Side-chain edits to a minibinder against a bacterial SRPBCC family protein

The binder covered the C-terminal helix and tail of its target, a bacterial SRPBCC family protein, along with a neighbouring short helix, nearby loops and a little strand surface. This patch mixed charged side chains with nonpolar ones.

Target sequence: MNRIRHTEKFQISRPVDVVFPLFSPEGEKDWVPGWDYKNIMEGTILREDYVFVTESHDHAAEEAIWIVKRYEPESYCVDFYKVEAGEKVGVVSVRCVPVSDGETEVWVTYEYIALTEKGRRFVETFTEGAYKEFIGEWKRLLETYFLAVECC

Starting binder, a 94-residue helical miniprotein: SRRKRMRALFKKYARLFYDIIEAIMERTGLSRKDAQKVVADAYMEEFPKAKNEEETFIRLFKDLAERTGDPKIYDIALELYKAALERYKHPRYH

The predicted pose of the binder on its target:
Amino acid sequence: MNRIRHTEKFQISRPVDVVFPLFSPEGEKDWVPGWDYKNIMEGTILREDYVFVTESHDHAAEEAIWIVKRYEPESYCVDFYKVEAGEKVGVVSVRCVPVSDGETEVWVTYEYIALTEKGRRFVETFTEGAYKEFIGEWKRLLETYFLAVECC
Amino acid sequence: SRRKRMRALFKKYARLFYDIIEAIMERTGLSRKDAQKVVADAYMEEFPKAKNEEETFIRLFKDLAERTGDPKIYDIALELYKAALERYKHPRYH
């Protein structure tokens, strides 16, 4: 198996205009533990073809190169390519739907395409169950972030 | 600032806070909103009294057990904290 794609969704009891910007390299600083990125282009305003780099979880491993594939903030849509040379290519898509003034439904799709045997081993472990837990963690992190903003 | 440090600890241990809130809901019957307020109020009170991260959590867990009238909350929160320490070694968020 060299290719896999999963979609999951969750709700956040906050307005879409507050939720959607969190799905960006600057926004993820606020809610993703340990998140940082290397800004190698001018400015931090997200746009189509914007490029940034993140360090892999293994300090000896290669970095991930991120390229904004699609950016439509008026429709609350953003897509990224995620390239891990020697391993895999990812396509990450986030869609936010305003269910009401104070409630947002977030849809997250990850697709991975293995480039090598290492990538194929990863894809084999990236099951539907693993993906559900992965996106479930997004929801937990975001809910805790909003609680922290409200209380602190 | 204190606010920034409090938010940073929330972020670092977000899963722990989430799991403690759910444990309180389960044991007390409170809504998520009310359990969140219980945890938030306890955290805001105990954070300034603690010298470090571990002391913050020990104080928080004691406070939560007192606020809820349920000494089992301390034991549950402590086990969740131990699990969070193991999980934090290898986070997978992206």
């Amino acid at each position: 198996m060299n290719r896999i794609r999963h979609t999951e969704k969750f709700q956040i009891s906050r307005p879409v205009d507050v939720v959607f910007p969190l799905f960006s390299p600057e926004g993820e600083k606020d809610w993703v533990p340990g998140w940082d990125y290397k800004n190698i282009m001018e400015g931090t305003i997200l746009r189509e073809d914007y490029v940034f780099v993140t360090e892999s979880h293994d300090h000896a491993a290669e970095e991930a190169i991120w390229i904004v594939k699609r950016y439509e903030p008026e429709s609350y849509c953003v897509d990224f390519y995620k390239v891990e040379a020697g391993e895999k290519v990812g396509v990450v898509s986030v869609r936010c739907v305003p269910v009401s003034d104070g409630e947002t439904e977030v849809w997250v799709t990850y697709e991975y395409i293995a480039l090598t045997e290492k990538g194929r081993r990863f894809v084999e472990t990236f099951t539907e169950g693993a993906y559900k837990e992965f996106i479930g963690e997004w929801k937990r992190l975001l809910e805790t972030y909003f609680l922290a903003v409200e209380c602190c | 600032s204190r606010r920034k440090r409090m938010r940073a600890l929330f972020k670092k241990y977000a899963r722990l806070f989430y799991d403690i809130i759910e444990a309180i809901m389960e044991r007390t019957g409170l809504s998520r909103k009310d359990a969140q307020k219980v945890v938030a109020d306890a955290y805001m009170e105990e954070f300034p009294k603690a010298k470090n991260e571990e002391e913050t959590f020990i104080r928080l867990f004691k406070d939560l057990a007192e606020r809820t009238g349920d000494p089992k909350i301390y034991d549950i929160a402590l086990e969740l904290y131990k699990a969070a320490l193991e999980r934090y070694k290898h986070p997978r968020y992206h």

All structures and binding outcomes here were computed, and none was tested by experiment.

At the start, the binder's first three helices lay against the target's last helix and tail, from Glu133 to Cys152. Binder Lys11, Tyr93 and His94 reached the target stretch from Lys29 to Trp35. Each trial edited the best design so far, called the parent sequence, and was compared with it.

The Arg3→Gln + Tyr18→Asn variant was built from the starting binder and was predicted to bind far more weakly. Binder Arg3 had rested against target Cys152, and Tyr18 against target Arg140 and Glu143. The variant could not be placed reliably. Asparagine may have been too short to cover those long side chains as the ring had, but the edits were not separated.

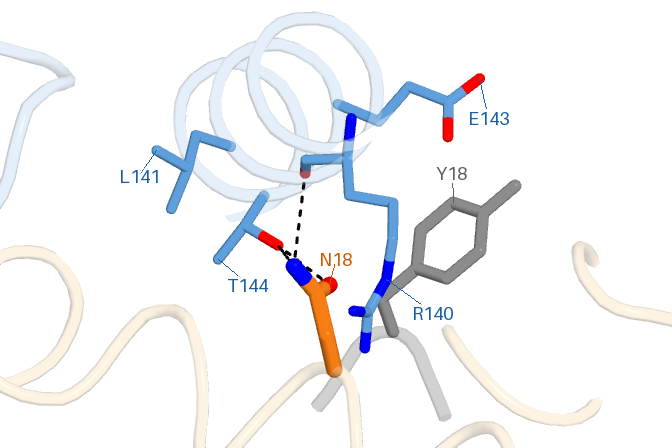
Tyr18→Asn, with the old side chain gray, the new one orange, and target Arg140, Leu141, Glu143 and Thr144 blue. Here and below, any dashes link polar atoms that lie close in one sampled model; the discussion ignores those that don't recur across predictions.

Edited by Ala14→Gly + Tyr88→Leu, the binder was predicted to bind more strongly. Gly14 kept the backbone hydrogen bond to target Thr144 but gave up alanine's packing against Leu141 and Thr144. Binder Phe17 now met Thr144, while binder Lys11 left target Trp31. Removing the methyl may have let the helices settle differently, although position 88, with no lasting target contact in either form, could have acted through the fold. Both edits entered the parent sequence.

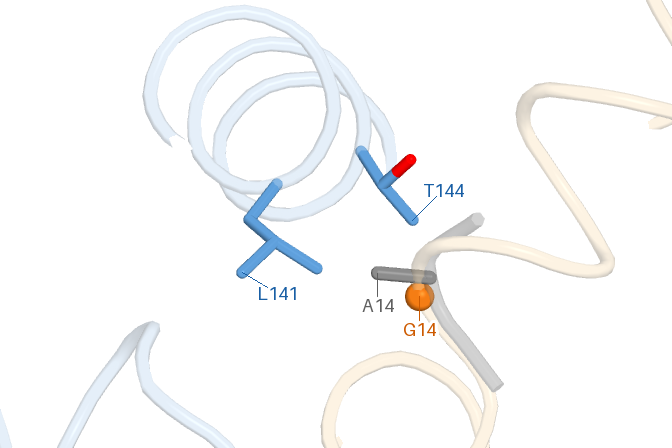
Ala14→Gly beside target Leu141 and Thr144.

Taken alone, Arg32→Asn was expected to bind far less tightly than the parent sequence. Binder Arg32 had formed a salt bridge with target Glu143, whereas the short, neutral asparagine found no consistent partner. Binder Lys11, Phe17 and Gln36 also lost packing against target Pro33, Thr144 and Leu147, respectively. Despite some new packing elsewhere, the result suggested that the charge pair steadied the wider interface.

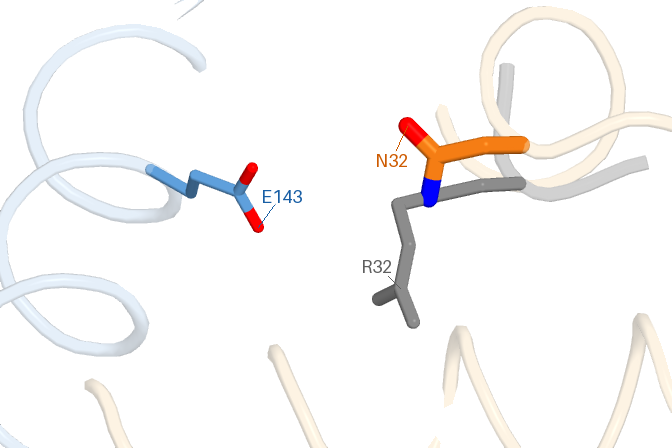
Arg32→Asn beside target Glu143.

The Lys11→Arg + Lys12→Tyr variant was modelled as a much weaker binder. Binder Lys11 had hydrogen-bonded to the backbone of target Lys29 and lain against Pro33, but arginine lay against target Asp30 and Tyr145 instead. Tyr12 covered Pro33, which Lys12 had only grazed, and binder Arg7 lost its hold on target Val149. The new packing apparently did not make up for the lost backbone bonds.

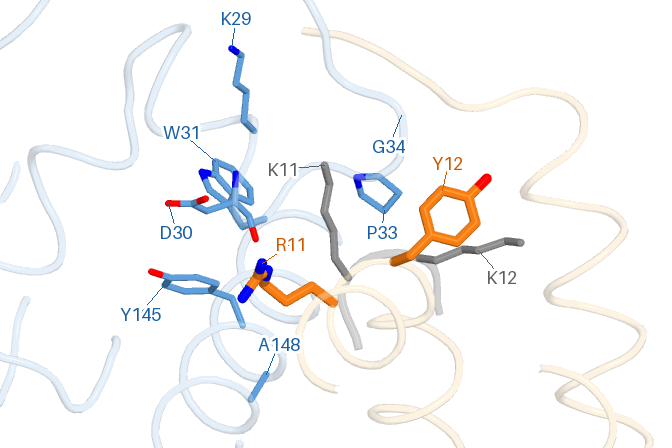
Lys11→Arg + Lys12→Tyr near target Lys29, Asp30, Pro33 and Tyr145.

With Arg15→Tyr + His94→Phe, predicted binding fell sharply. Binder position 15 exchanged a salt bridge to target Glu137 for a hydrogen bond and broader packing, while binder Arg92 paired with that glutamate. His94 had hydrogen-bonded to target Glu28 and Tyr110. Phenylalanine, with no polar ring atoms, lay among target Phe122, Phe126 and Phe134, keeping the backbone bond to Lys82. Binder Tyr93 also left target Glu137 and Leu141. Either edit could have caused the fall.

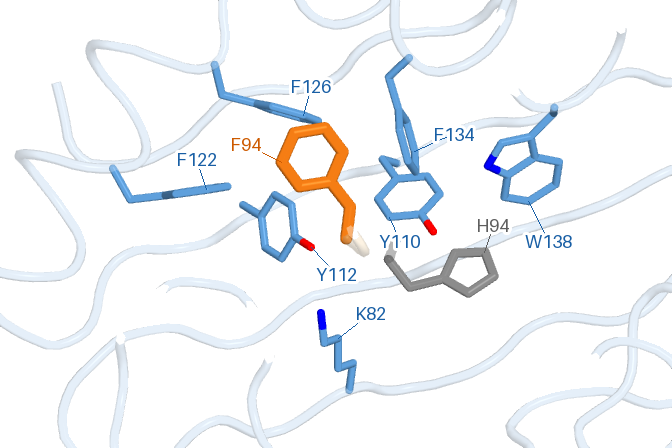
His94→Phe among target Lys82, Tyr110, Phe122, Phe126 and Phe134.

Met6→Leu + Ala40→Phe was expected to bind far less tightly than the parent sequence. Binder Met6 had touched target Cys152 and Ala40 had touched Cys151, but the variant gave no dependable arrangement. A phenyl ring in a methyl's space may have crowded the end of the target helix, though the leucine could also have contributed.

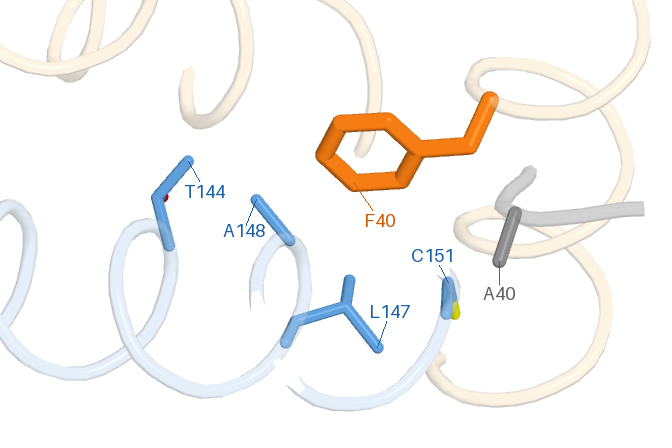
Ala40→Phe near target Thr144, Leu147, Ala148 and Cys151.

The His94→Leu variant was built from the parent sequence and computed to be the weaker binder. Histidine had hydrogen-bonded to target Glu28 and Tyr110, lain against Trp35 and Trp138, and bonded through its backbone to Lys82. Leucine only brushed target Val32, Asp58 and Phe134, and binder Tyr93 lost contact with Val32. A purely nonpolar side chain seemed a poor match for this partly polar site.

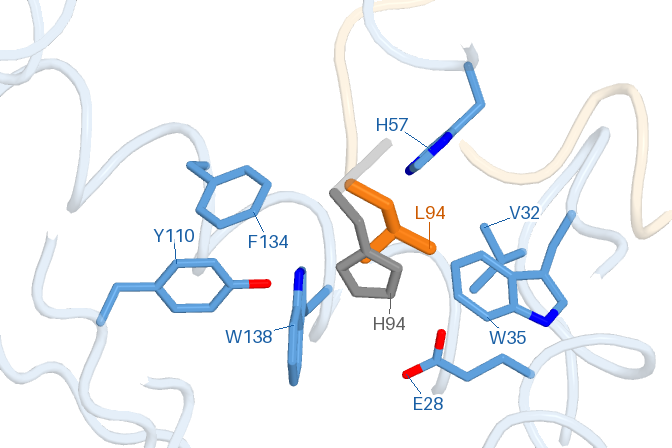
His94→Leu among target Glu28, Val32, Trp35, Tyr110 and Trp138.

Edited by Arg3→Glu + Gln36→Lys, the binder was predicted to bind about as strongly as before. Position 3 still met target Cys152 despite its reversed charge. Lys36 kept glutamine's contact with target Leu147 and added a salt bridge to Glu143. Meanwhile, binder Arg7 lost its bond to the target Val149 backbone, and binder Tyr43 left Cys152. Gains and losses may have cancelled, and neither edit was kept.

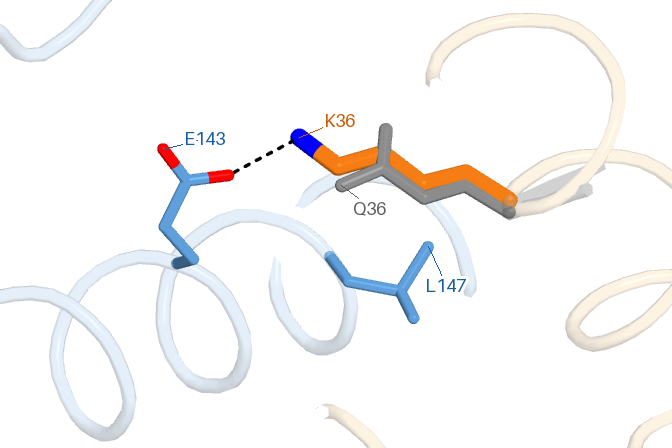
Gln36→Lys beside target Glu143 and Leu147.

As a pair, Lys11→Tyr + Ala40→Leu was expected to loosen binding greatly. In the parent sequence, Lys11 had bonded to the target Lys29 backbone and Ala40 had sat against target Cys151. No trustworthy complex emerged for the variant. Loss of the lysine's amino group and added bulk at position 40 were both plausible causes.

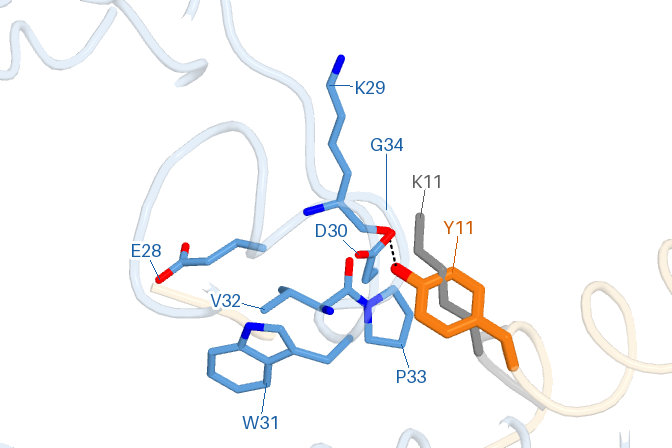
Lys11→Tyr beside the target stretch from Glu28 to Gly34.

The Arg3→Pro + Arg7→Met variant was predicted to be the stronger binder. Binder Arg7 had hydrogen-bonded to the backbone of target Val149 and Cys152. Methionine gave up those bonds and lay across Ala148, Val149 and Cys152, a nonpolar patch suited to its flexible chain. Pro3 only grazed Cys152, where Arg3 had packed, and binder Tyr43 lost that contact. Proline might have helped by shaping the start of the helix, so the credit stayed shared. Both edits were carried forward.

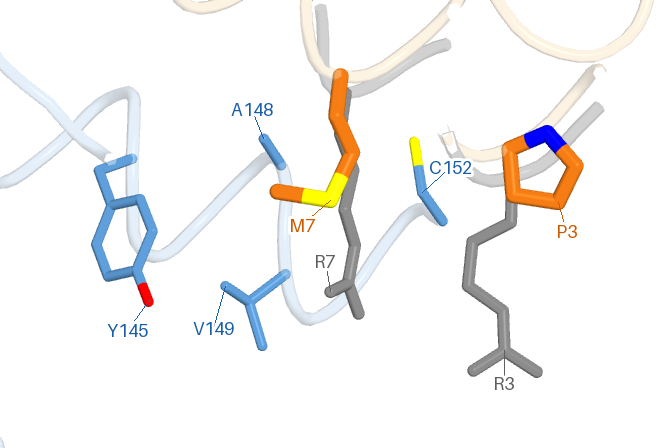
Arg3→Pro + Arg7→Met near target Tyr145, Ala148, Val149 and Cys152.

With Lys11→Arg as its only edit, the binder was modelled to bind less strongly. Arginine kept the hydrogen bond to the target Lys29 backbone and the contact with Trp31, but touched Asp30 in place of Val32 and Pro33. Since charge and bond both survived, the slimmer lysine probably fitted this turn of the target better.

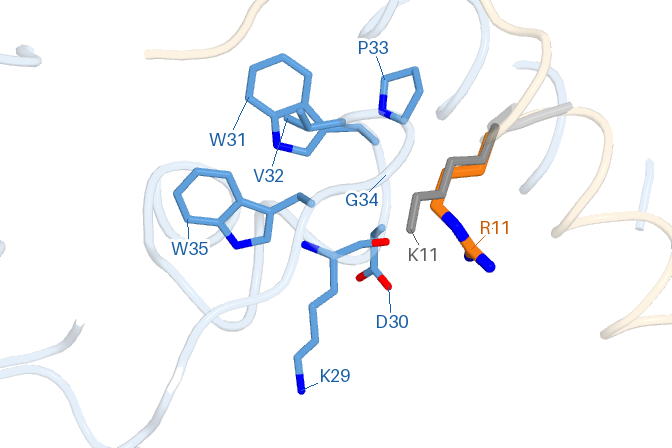
Lys11→Arg beside the target stretch from Lys29 to Trp35.

Tyr43→Asp + Arg92→Gly was expected to bind far less tightly than the parent sequence. Binder Tyr43 had only skimmed target Cys151, and Arg92 had skimmed target Pro33, Gly34 and His57, yet the variant had no reliable placement. Such light contacts did not explain the result. A charge in the third helix or a floppier tail may have disturbed the binder itself.

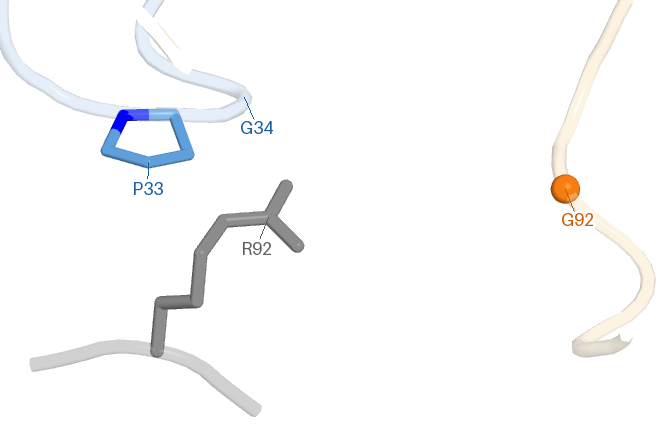
Arg92→Gly near target Pro33 and Gly34, with the variant laid onto the parent sequence's pose.

The Met7→Trp variant was computed to be a much weaker binder. Methionine had fitted against target Ala148, Val149 and Cys152, whereas tryptophan left the complex poorly defined. The large, rigid ring probably could not adapt to a spot that had accepted the flexible chains of both arginine and methionine.

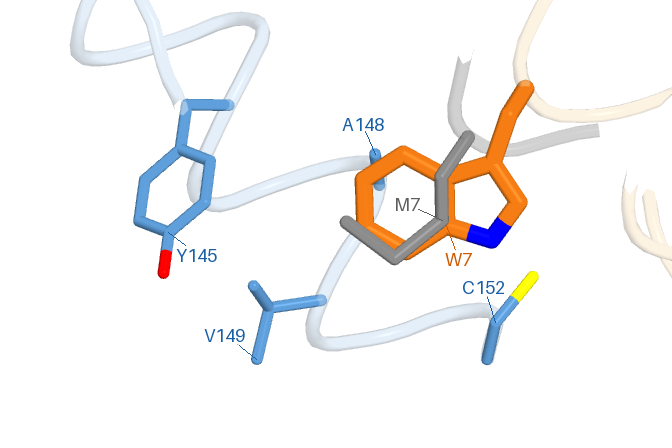
Met7→Trp near target Tyr145, Ala148, Val149 and Cys152.

Edited by Phe10→Met, the binder was predicted to bind more strongly. Methionine retained the packing against target Thr144, Leu147, Ala148 and Cys151 and dropped only Cys152. With no new partner to explain the gain, a flexible chain may simply have followed this helix face more comfortably than a flat ring. Met10 joined the parent sequence.

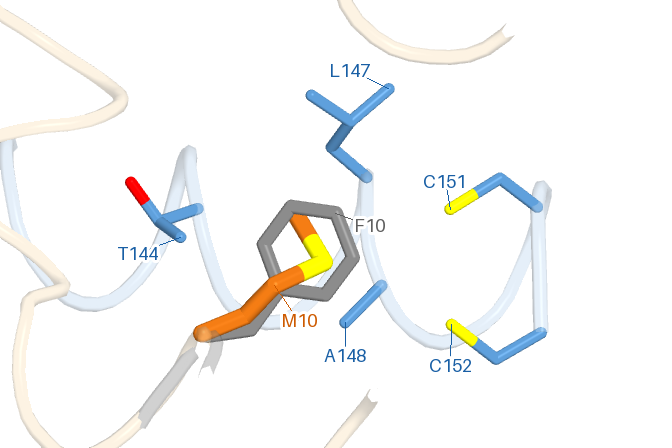
Phe10→Met beside target Thr144, Leu147, Ala148, Cys151 and Cys152.

Taken alone, Pro91→Arg was expected to bind about as tightly as the parent sequence. Proline had brushed target His57 and arginine brushed target Gly34, while binder Lys11 lost contact with target Asp30. The added charge formed no salt bridge, consistent with a peripheral position. The edit was not kept.

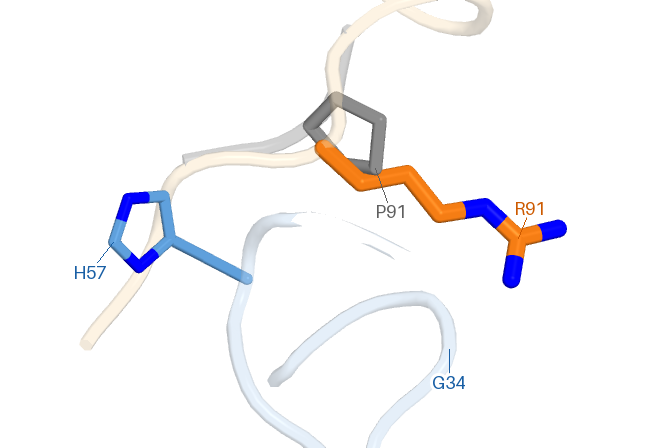
Pro91→Arg near target Gly34 and His57.

The Met10→Trp + Lys11→Arg variant was modelled as far weaker in binding. Trp10 hydrogen-bonded to the target Thr144 backbone, but its packing narrowed to Leu147 and Ala148. Arg11 traded lysine's spread over target Lys29 to Pro33 for a salt bridge and backbone bond with Asp30, plus contact with Tyr145. Binder Arg15 lost its salt bridge to target Glu133, and binder Phe17 left Thr144. The larger side chains may have shifted the interface, outweighing their new polar bonds.

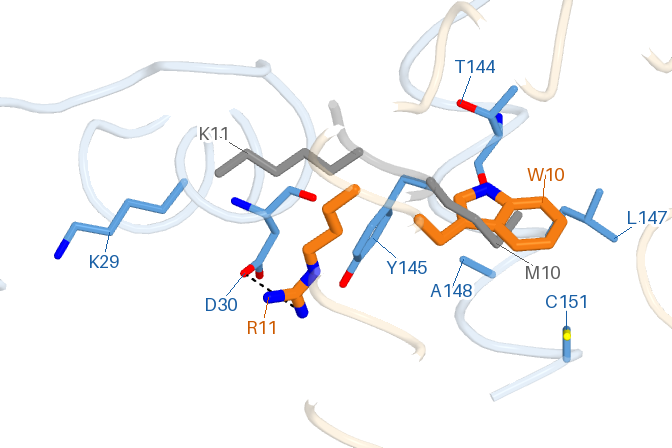
Met10→Trp + Lys11→Arg near target Lys29, Asp30, Thr144, Tyr145 and Leu147.

With Met7→Arg + His90→Asn, predicted binding stayed about the same. Arg7 regained its bonds to the backbone of target Val149 and Cys152 and lay against Ala148 and Cys152. Binder position 90 had no persistent target contact either way. Hydrogen bonding seemed able to stand in for methionine's packing, which cautioned against crediting the earlier gain to Met7 alone. The parent sequence was retained.

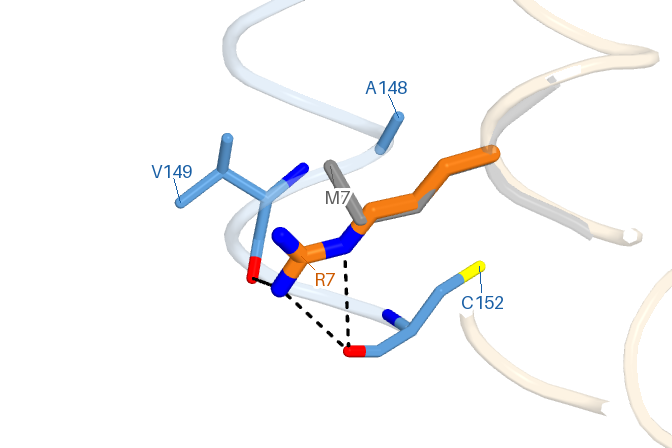
Met7→Arg beside target Ala148, Val149 and Cys152.

Pro91→Ile + His94→Gln was expected to bind about as tightly as the parent sequence. Ile91 lost proline's faint touch on target His57. Gln94 merely grazed target Ser56, giving up histidine's bonds to Glu28, Lys82 and Tyr110 along with its packing. The contacts did not explain why this cost so little, but the histidine's network appeared dispensable here. Neither edit was kept.

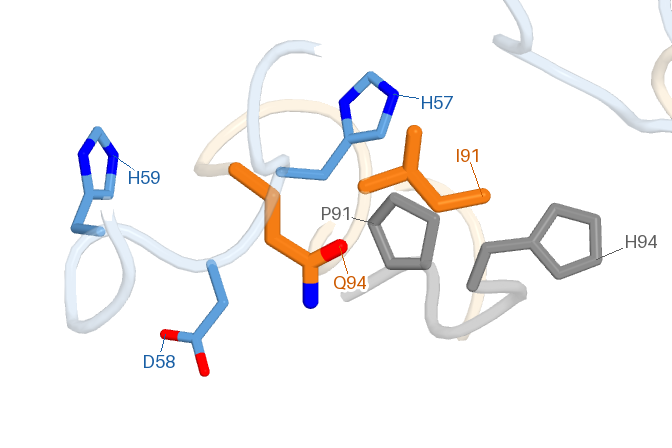
Pro91→Ile + His94→Gln near target His57, Asp58 and His59, with the old binder laid onto the new pose.

The best design overall carried Arg3→Pro + Arg7→Met + Phe10→Met + Ala14→Gly + Tyr88→Leu. It ranked far above the start in predicted binding, and its interface was modelled with confidence.

Final sequence: SRPKRMMALMKKYGRLFYDIIEAIMERTGLSRKDAQKVVADAYMEEFPKAKNEEETFIRLFKDLAERTGDPKIYDIALELYKAALERLKHPRYH

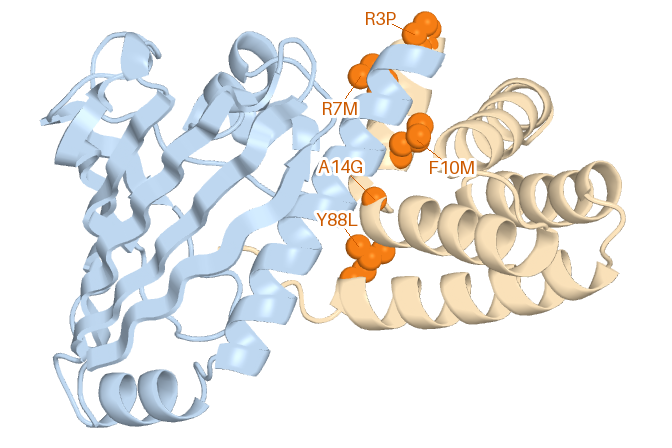
The whole final complex, with the target pale blue, the binder pale orange and the side chains that differ from the start as orange spheres.

Along the target's last helix and tail, from Thr144 to Cys152, the predictions favored flexible side chains without bulky rings at binder positions 7 and 10. Methionine outranked phenylalanine at 10, and either methionine or arginine served at 7, with Met6 covering Cys152 alongside. The best design had small residues at 14 and 40, with Gly14 bonding to target Thr144 and Ala40 meeting Cys151, though neither position was edited alone.

On the polar side, the predictions favored binder Lys11 against the target Lys29 backbone and its adjoining loop, and Arg32 near target Glu143, although that salt bridge was not a steady feature of the final model. Binder Arg15 paired with target Glu133 and Glu137, and binder Tyr18 covered target Arg140 and Glu143. Both seemed worth keeping, on the evidence of paired edits only. Position 94 fared better with polar histidine or glutamine than with nonpolar residues, while positions 3 and 91 were permissive.

The binder residues the predictions most clearly argued against were tryptophan at 7, arginine at 11, asparagine at 32 and leucine at 94. Paired edits also cast doubt on tryptophan at 10, bulk at 40, and aspartate at 43 together with glycine at 92. On this surface, a new salt bridge or hydrogen bond did not improve predicted binding by itself, and side-chain fit appeared to matter more.